Scientist: The site on this PepSY domain-containing protein from Microbacteriaceae has a strand edge with backbone groups to satisfy, and hydrophobic side chains mixed among charged ones. How does a 92-residue minibinder accommodate all of that?

Target: MTPREAVATAQESHPGDLQSLELTTTRSGVVYRVELATAENEADVVVDATDGVLLDSRIERSDSFDPADPAISLSDVIDAQDAMQSANTIIDGPVESWTLTHSDGRLVYQVDFEGKDREIDVDAFTGDVVEIDD

Starting binder: SEEERREFEEKIRAASARLVERVRDLKPGESAEEEVVFRDGSTVTLRVERNGNTATAEIRPGPRLPAFVPTSEVMRLLYELFERLNAVLAAQ

Predicted complex (target, then binder):
Amino acid sequence: MTPREAVATAQESHPGDLQSLELTTTRSGVVYRVELATAENEADVVVDATDGVLLDSRIERSDSFDPADPAISLSDVIDAQDAMQSANTIIDGPVESWTLTHSDGRLVYQVDFEGKDREIDVDAFTGDVVEIDD
Amino acid sequence: SEEERREFEEKIRAASARLVERVRDLKPGESAEEEVVFRDGSTVTLRVERNGNTATAEIRPGPRLPAFVPTSEVMRLLYELFERLNAVLAAQ
Repeated sequence: MTPREAVATAQESHPGDLQSLELTTTRSGVVYRVELATAENEADVVVDATDGVLLDSRIERSDSFDPADPAISLSDVIDAQDAMQSANTIIDGPVESWTLTHSDGRLVYQVDFEGKDREIDVDAFTGDVVEIDD
Repeated sequence: SEEERREFEEKIRAASARLVERVRDLKPGESAEEEVVFRDGSTVTLRVERNGNTATAEIRPGPRLPAFVPTSEVMRLLYELFERLNAVLAAQ
């Protein structure tokens, strides 16, 4: 299933703007984690990336008065495959997960590698590797 | 089947009602769960955690996921639980 399909699945029941999207490898397989938000609520939805079956979902009130980061539009960002290729120019090896999210006001793919303790941020619009500050 | 979907909805709503009755008795930070078992042996766990005057609601299918229920229906029932929990707490 594609990133767009995962977000659409989550939005069927949870109105809200996309706040983050993660693809990660687990012992049970590959999953998408979708975070949606409205002014008052946050929802998390976890689905199996192969067949879209629901694995977990939760809803809570937002406690923050800080404004949420802008909603993510998947039509505006580079494909996750291109982001992983950019991160691979810095770290060689298989990707364990990626997360599309805002970091310090910038929309990035945060890419984690199997067996490594270092995360590579890739600008979600340009594909440029963002300076690593861990 | 229609019968399986009706069973799913009835059992989830019954477990939700029990959780709604309990939420006032939870201290902040406490949680309660209801495991729902269907006739085919599959399970779904509903969980509520009280966060001050609001509650978090969670639904997690068991290791044997019932294939007969669409994700959208599961999420709708979770949203119903969430709203009922928080309406009860807001009335305090």

Colleague: Every structure and effect here is computed rather than measured, with each outcome resting on an assessment of the predicted interface. Initially, the binder's third strand pairs with target Ser57 and Ile59, while its second helix lies across the neighbouring side chains. Each variant is made from the best design so far, the parent sequence. Residues are the binder's unless I call them the target's.

Scientist: Consider I59L/R60L/F82I. Does it raise, lower, or preserve predicted binding?

Colleague: Lowers it greatly. In the parent sequence, Ile59 pairs with target Ser57, Arg60 rests against target Asp56, and Phe82 on the helix covers target Asn41, Ile59, Glu60 and Arg61. Isoleucine may be a poor replacement for that broad ring, but the variant cannot be placed reliably, so its contacts offer no explanation.

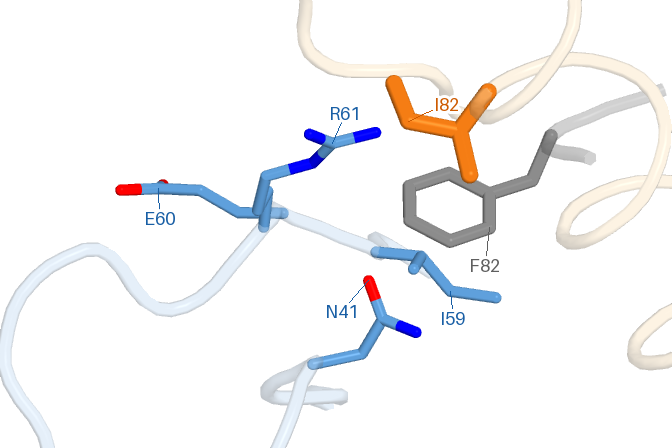
F82I beside target Asn41, Ile59, Glu60 and Arg61, with the old side chain gray, the new one orange and target residues blue. In every panel, a dashed line is a polar contact in that particular model; a bond that most other predictions lack is treated as absent in the text.

Scientist: Determine whether predicted binding rises after A55E/L65Y.

Colleague: No, it falls sharply. On the strand, Ala55 only grazes the target, whereas Glu55 forms a backbone hydrogen bond with target Arg61. In the loop, Tyr65 keeps leucine's contact with target Val53. However, Thr56 loses its hold on target Glu60, perhaps because the added carboxylate sits poorly near that acidic residue.

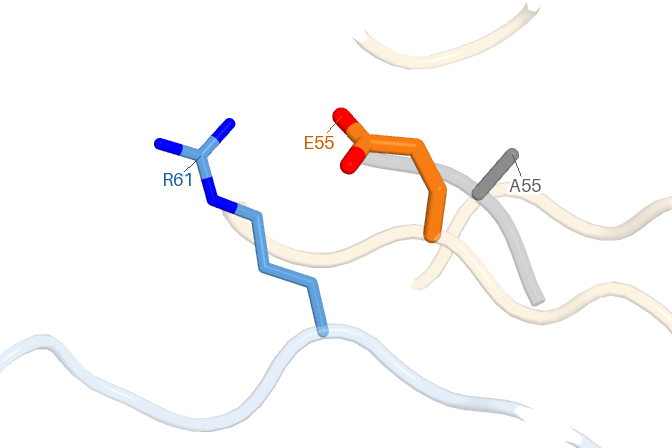
A55E beside target Arg61.

Scientist: Does V74I/F82L leave predicted binding intact?

Colleague: No, it impairs it severely. Both positions are on the second helix. Ile74 meets target Leu54 as valine does, but Leu82 reaches only target Ile59 and Glu60, giving up target Asn41 and Arg61. That reduced coverage is a plausible cause, though V74I may contribute.

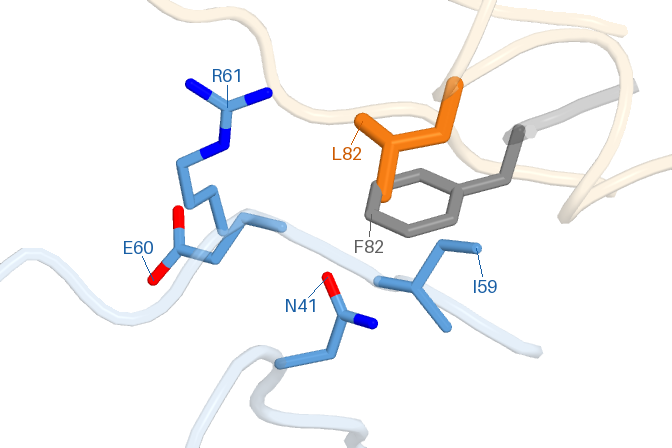
F82L beside target Asn41, Ile59, Glu60 and Arg61.

Scientist: Does T54A/R60T improve modelled binding, or is it a liability?

Colleague: Neither; it's about neutral, and the parent sequence stays. Loop residue 54 still touches target Arg61 as alanine. Thr60 replaces arginine's packing against target Asp56 with a hydrogen bond, while Thr56 loses its bond to target Glu60. The changes may offset each other.

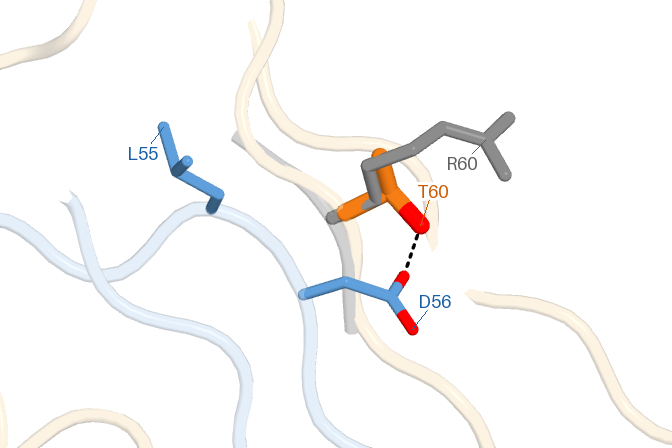
R60T beside target Leu55 and Asp56.

Scientist: Consider L78I/E83F. Is binding expected to rise, fall or hold?

Colleague: To fall. On the helix, Leu78 sits against target Ser57 and Ile59, which the differently branched Ile78 scarcely reaches. Phe83 gives up glutamate's salt bridge to target Arg61 and finds no lasting contact in return. Either loss could matter.

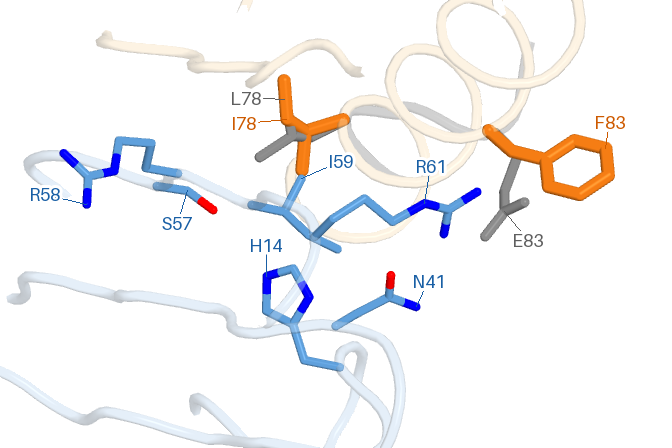
L78I/E83F near target His14, Ser57, Ile59 and Arg61.

Scientist: Does predicted binding rise after N51L/Y79R?

Colleague: Yes, it rises, and both substitutions enter the parent sequence. Loop residue 51 only brushes target Glu60 either way. On the helix, Tyr79 lies against target Ile59, whereas Arg79 reaches target Pro15 and hydrogen-bonds to the backbone of target Ser13. A long, flexible hydrogen-bond donor suits a backbone carbonyl, making Y79R the likelier contributor, although the pair isn't separated.

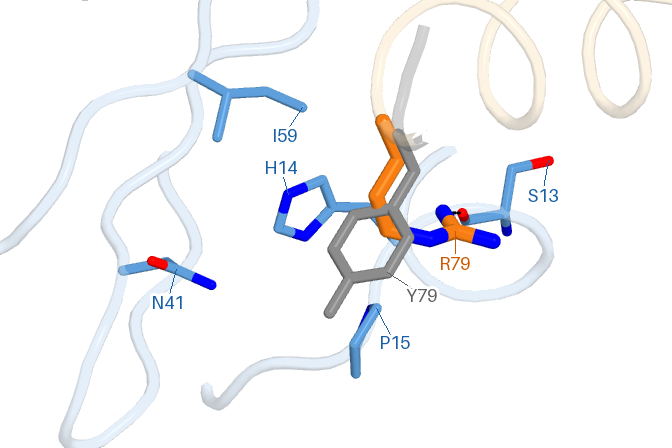
Y79R near target Ser13, His14, Pro15 and Ile59.

Scientist: Does E58F/P61Y/S72E leave modelled binding intact?

Colleague: No, it impairs it. On the strand, Phe58 removes a like-charge pairing with target Asp56 but also a salt bridge to target Arg58. Tyr61 gains a backbone bond to target Leu55, and helix residue 72 remains marginal near target Ser13. The lost bridge may outweigh the new bond.

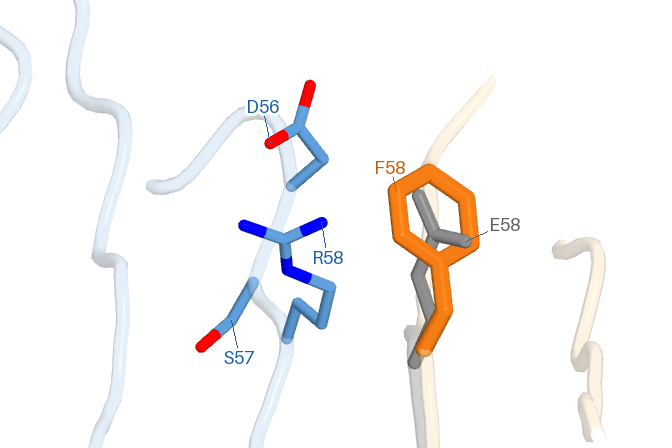
E58F beside target Asp56, Ser57 and Arg58.

Scientist: Does R47W/F82H improve predicted binding, or is it a liability?

Colleague: It's a serious liability, with no dependable bound arrangement. Arg47, on the second strand, has no stable target contact to lose. Suspicion therefore falls on replacing Phe82 with a smaller, more polar ring, though tryptophan could also disturb the binder itself.

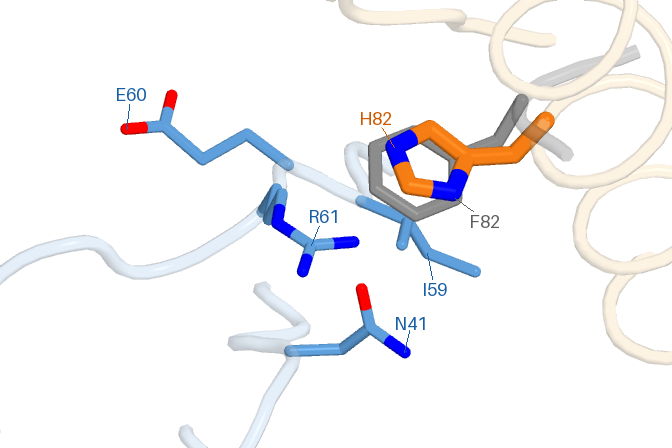
F82H beside target Asn41, Ile59, Glu60 and Arg61.

Scientist: Consider P61A/R79Q. Does it raise, lower, or preserve computed binding?

Colleague: Roughly preserves it, so neither substitution is kept. Gln79 gives up target Ser13 and Pro15 and settles against target Ile59. Ala61 has the backbone NH that proline lacks, and pairs with target Leu55. That may compensate, or glutamine may simply be adequate at 79.

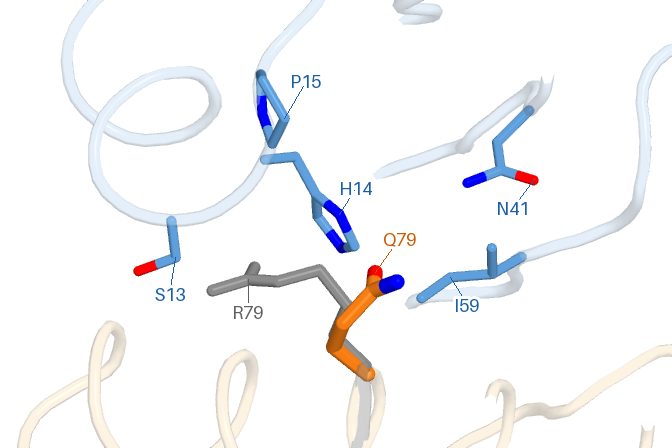
R79Q near target Ser13, His14, Pro15 and Ile59.

Scientist: Determine whether predicted binding rises after E58D/P61R/L65M.

Colleague: Yes, it rises, and all three are carried forward. The shorter Asp58 keeps the salt bridge to target Arg58 without crowding the negative charge of target Asp56. Arg61 retains proline's contact with target Leu55 and adds a backbone bond there, while Met65 loosens the loop's contact with target Val53. Longer strand pairing and less repulsion could both help.

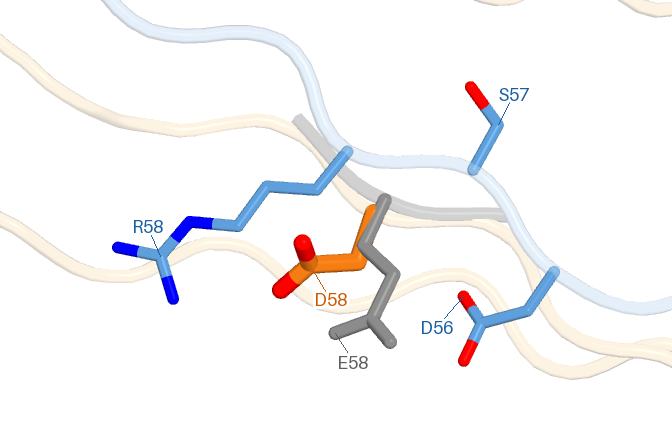
E58D beside target Asp56, Ser57 and Arg58.

Scientist: Is T54Q/A57L/I59K expected to leave binding intact?

Colleague: No, it impairs it greatly. Gln54 still meets target Arg61, and strand residues 57 and 59 keep their backbone pairing. Lys59 also bonds to the backbone of target Leu54 and Leu55, yet Thr71 and Ser72 lose target Leu54 and Ser13, respectively. Extra bulk and charge on the strand may displace the helix.

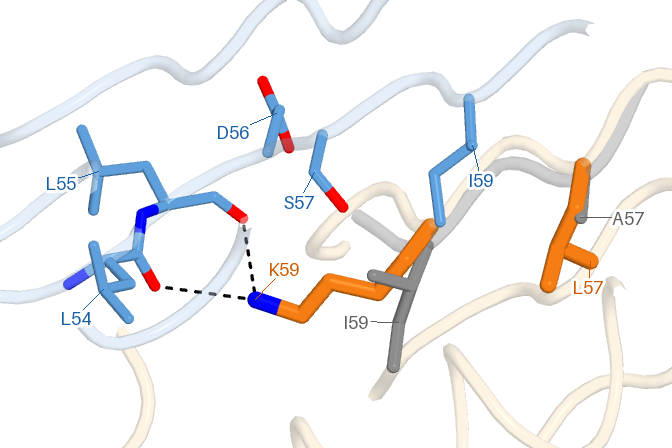
A57L/I59K near target Leu54, Leu55, Ser57 and Ile59.

Scientist: Does L51M/N86I improve modelled binding, or is it a liability?

Colleague: It's a liability. Met51 loses leucine's faint contact with target Glu60. On the helix, Ile86 leans on target Arg61, which asparagine hardly reaches, but the salt bridges from Glu83 to target Arg61 and from Glu49 to target Arg58 disappear. Hydrophobic contact seems a poor trade for those charge pairs here.

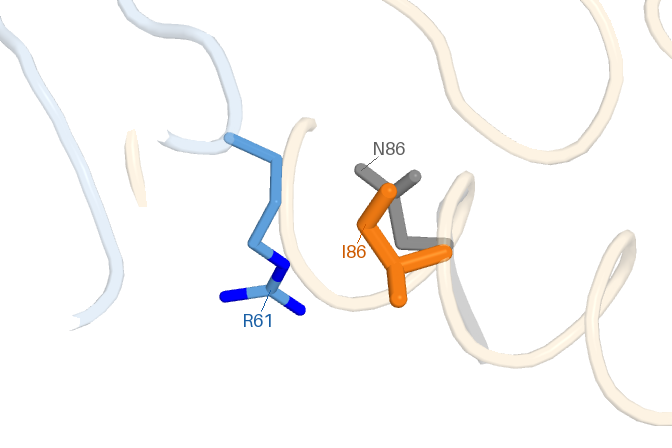
N86I beside target Arg61.

Scientist: Consider D58E/T71I. Does it raise, lower, or preserve predicted binding?

Colleague: Raises it, and this becomes the parent sequence. Early in the helix, Ile71 keeps threonine's contact with target Leu54 and extends to target Ser13. Glu58 returns close to target Asp56 and lacks aspartate's salt bridge to target Arg58. Since that looks unfavorable, the larger nonpolar side chain at 71 is the more plausible benefit, though it isn't isolated.

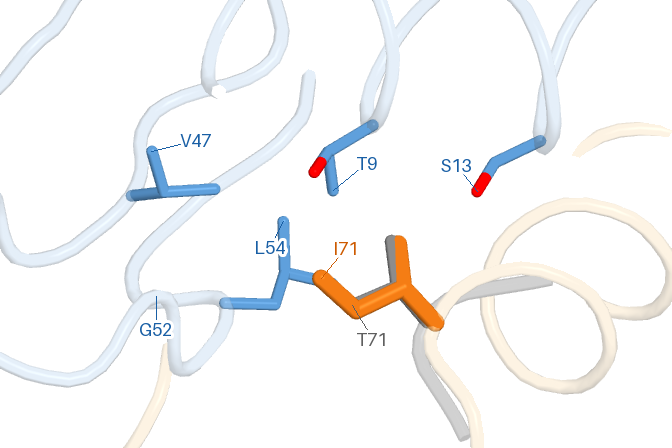
T71I near target Thr9, Ser13, Val47 and Leu54.

Scientist: Does computed binding rise after A57E/M75L?

Colleague: No, it falls steeply, and the binder's placement becomes uncertain. In the parent sequence, Ala57 pairs with target Ile59, and Met75 reaches from the helix to target Ser13, His14, Val45 and Ser57. A charge at 57 or a branched side chain at 75 might fit badly, but there are no trustworthy new contacts to check.

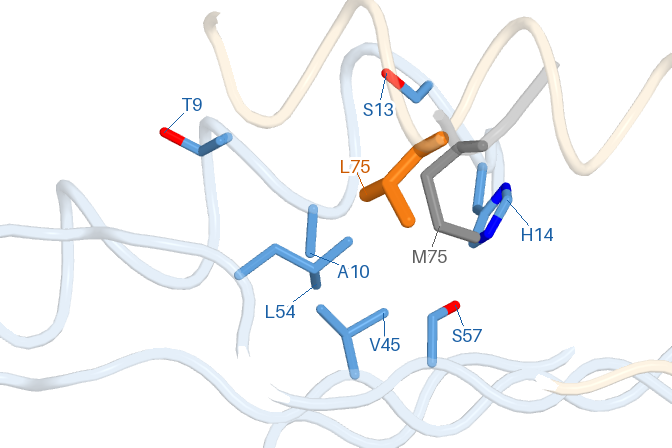
M75L near target Ser13, His14, Val45 and Ser57.

Scientist: Does A57I/R79Y leave predicted binding intact?

Colleague: No, it impairs it badly. Ile57 keeps the backbone bond and adds packing against target Ile59. Tyr79 bonds to target His14, as arginine now does, but loses target Ser13 and Pro15. Ile71, Met75 and Leu78 also shed contacts, suggesting that the helix sits less snugly.

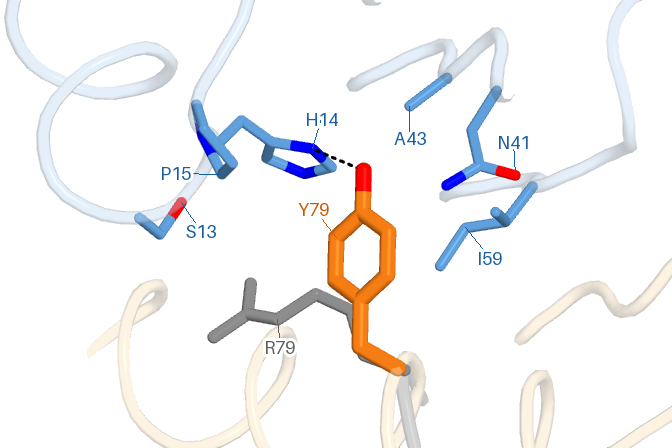
R79Y near target Ser13, His14, Pro15 and Ile59.

Scientist: Is E58Y/R79I predicted to improve binding, or to be a liability?

Colleague: A major liability. Tyr58 lies against target Asp56 and Arg58 much as glutamate does, without the charge. Ile79 still touches target His14 and Ile59, but its side chain cannot make arginine's hydrogen bonds to target Ser13 and His14. Losing those bonds, the acid at 58, or both could explain it.

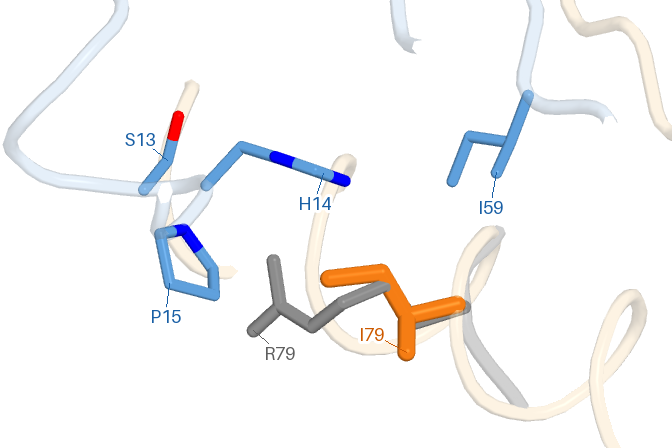
R79I beside target Ser13, His14, Pro15 and Ile59.

Scientist: Consider L78W/F82Y. Does modelled binding rise, fall or hold?

Colleague: It falls a long way, and no convincing complex emerges. Leu78 and Phe82 both press on target Ile59 in the parent sequence. Tryptophan's bulk or tyrosine's hydroxyl may be hard to accommodate there, though that is only inference.

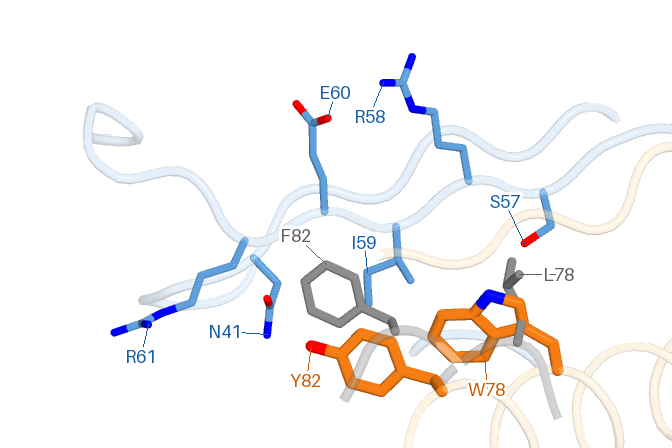
L78W/F82Y near target Asn41, Ser57, Ile59 and Arg61.

Scientist: Determine whether predicted binding rises after I59V/F82L.

Colleague: No, it falls. Val59 preserves the backbone pairing with target Ser57 and adds packing there. Leu82 again misses target Asn41 and Arg61, and Thr54 loses target Arg61 too. Seeing F82L fare poorly with a different partner strengthens the case for phenylalanine.

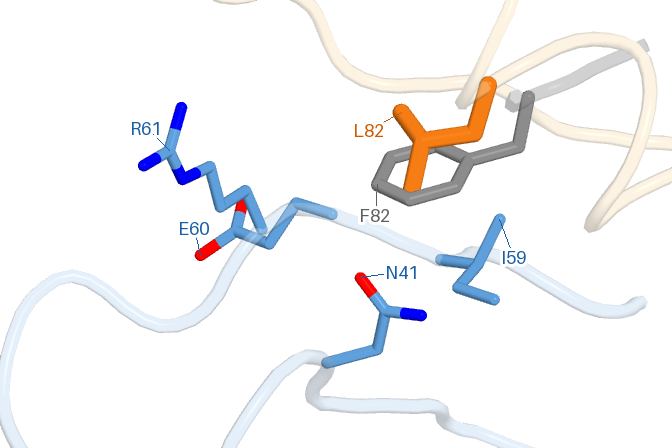
F82L among target Asn41, Ile59, Glu60 and Arg61.

Scientist: Does E58L/M75N/F82N leave computed binding intact?

Colleague: No, it impairs it heavily. Leu58 still touches target Asp56 and Arg58. Asn75 hydrogen-bonds to target Ser57 but no longer reaches target Val45, and Asn82 retains only target Ile59. Short polar side chains probably underfill both helix sites, despite a new salt bridge from Arg60 to target Asp56.

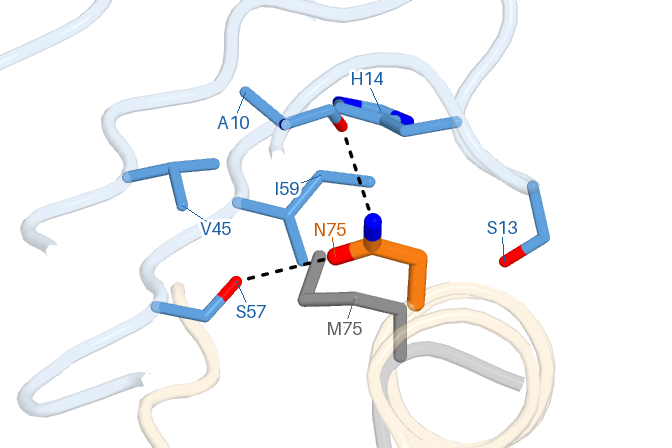
M75N near target Ser13, His14, Val45 and Ser57.

Scientist: Which design is best overall?

Colleague: The one carrying N51L/P61R/L65M/T71I/Y79R, with position 58 back at glutamate. Its predicted binding is far better than the starting design's, and its interface is modelled with confidence.

Final binder: SEEERREFEEKIRAASARLVERVRDLKPGESAEEEVVFRDGSTVTLRVERLGNTATAEIRRGPRMPAFVPISEVMRLLRELFERLNAVLAAQ

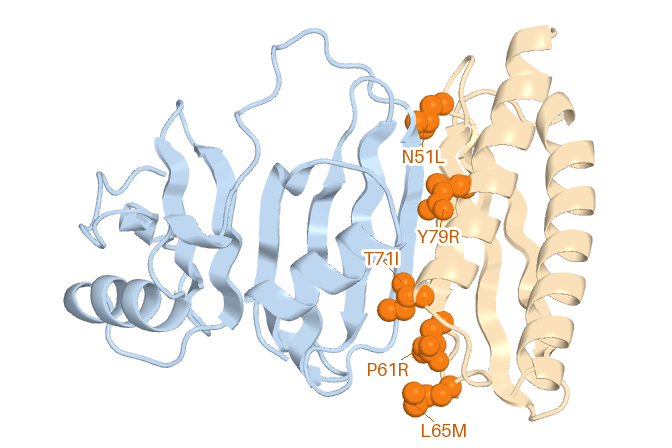
The whole final complex, with the target pale blue, the binder pale orange and side chains that differ from the start as orange spheres.

Scientist: What does this target want from a binder?

Colleague: The predictions favor a paired strand backed by a closely fitted helix, though the substitutions come in groups, so individual preferences are inferred. On the strand, positions 57, 59 and 61 pair with target Ile59, Ser57 and Leu55. The favored choices are small alanine at 57, isoleucine at 59, a residue with a backbone NH at 61, and an acid at 58 near target Arg58.

On the helix, they favor nonpolar Ile71 and Val74 over target Leu54, flexible Met75 reaching target Val45, and Leu78 and aromatic Phe82 around target Ile59. Position 79 suits a long polar side chain, with arginine bonding to target Ser13 and His14 and glutamine apparently tolerated.

They argue against bulk or charge at 57, lysine at 59, hydrophobic replacements at 58 or 79, and trading edge salt bridges for hydrophobic side chains. Every variant that replaces Met75, Leu78 or Phe82 is predicted to bind less well, with the most repeated evidence at Phe82.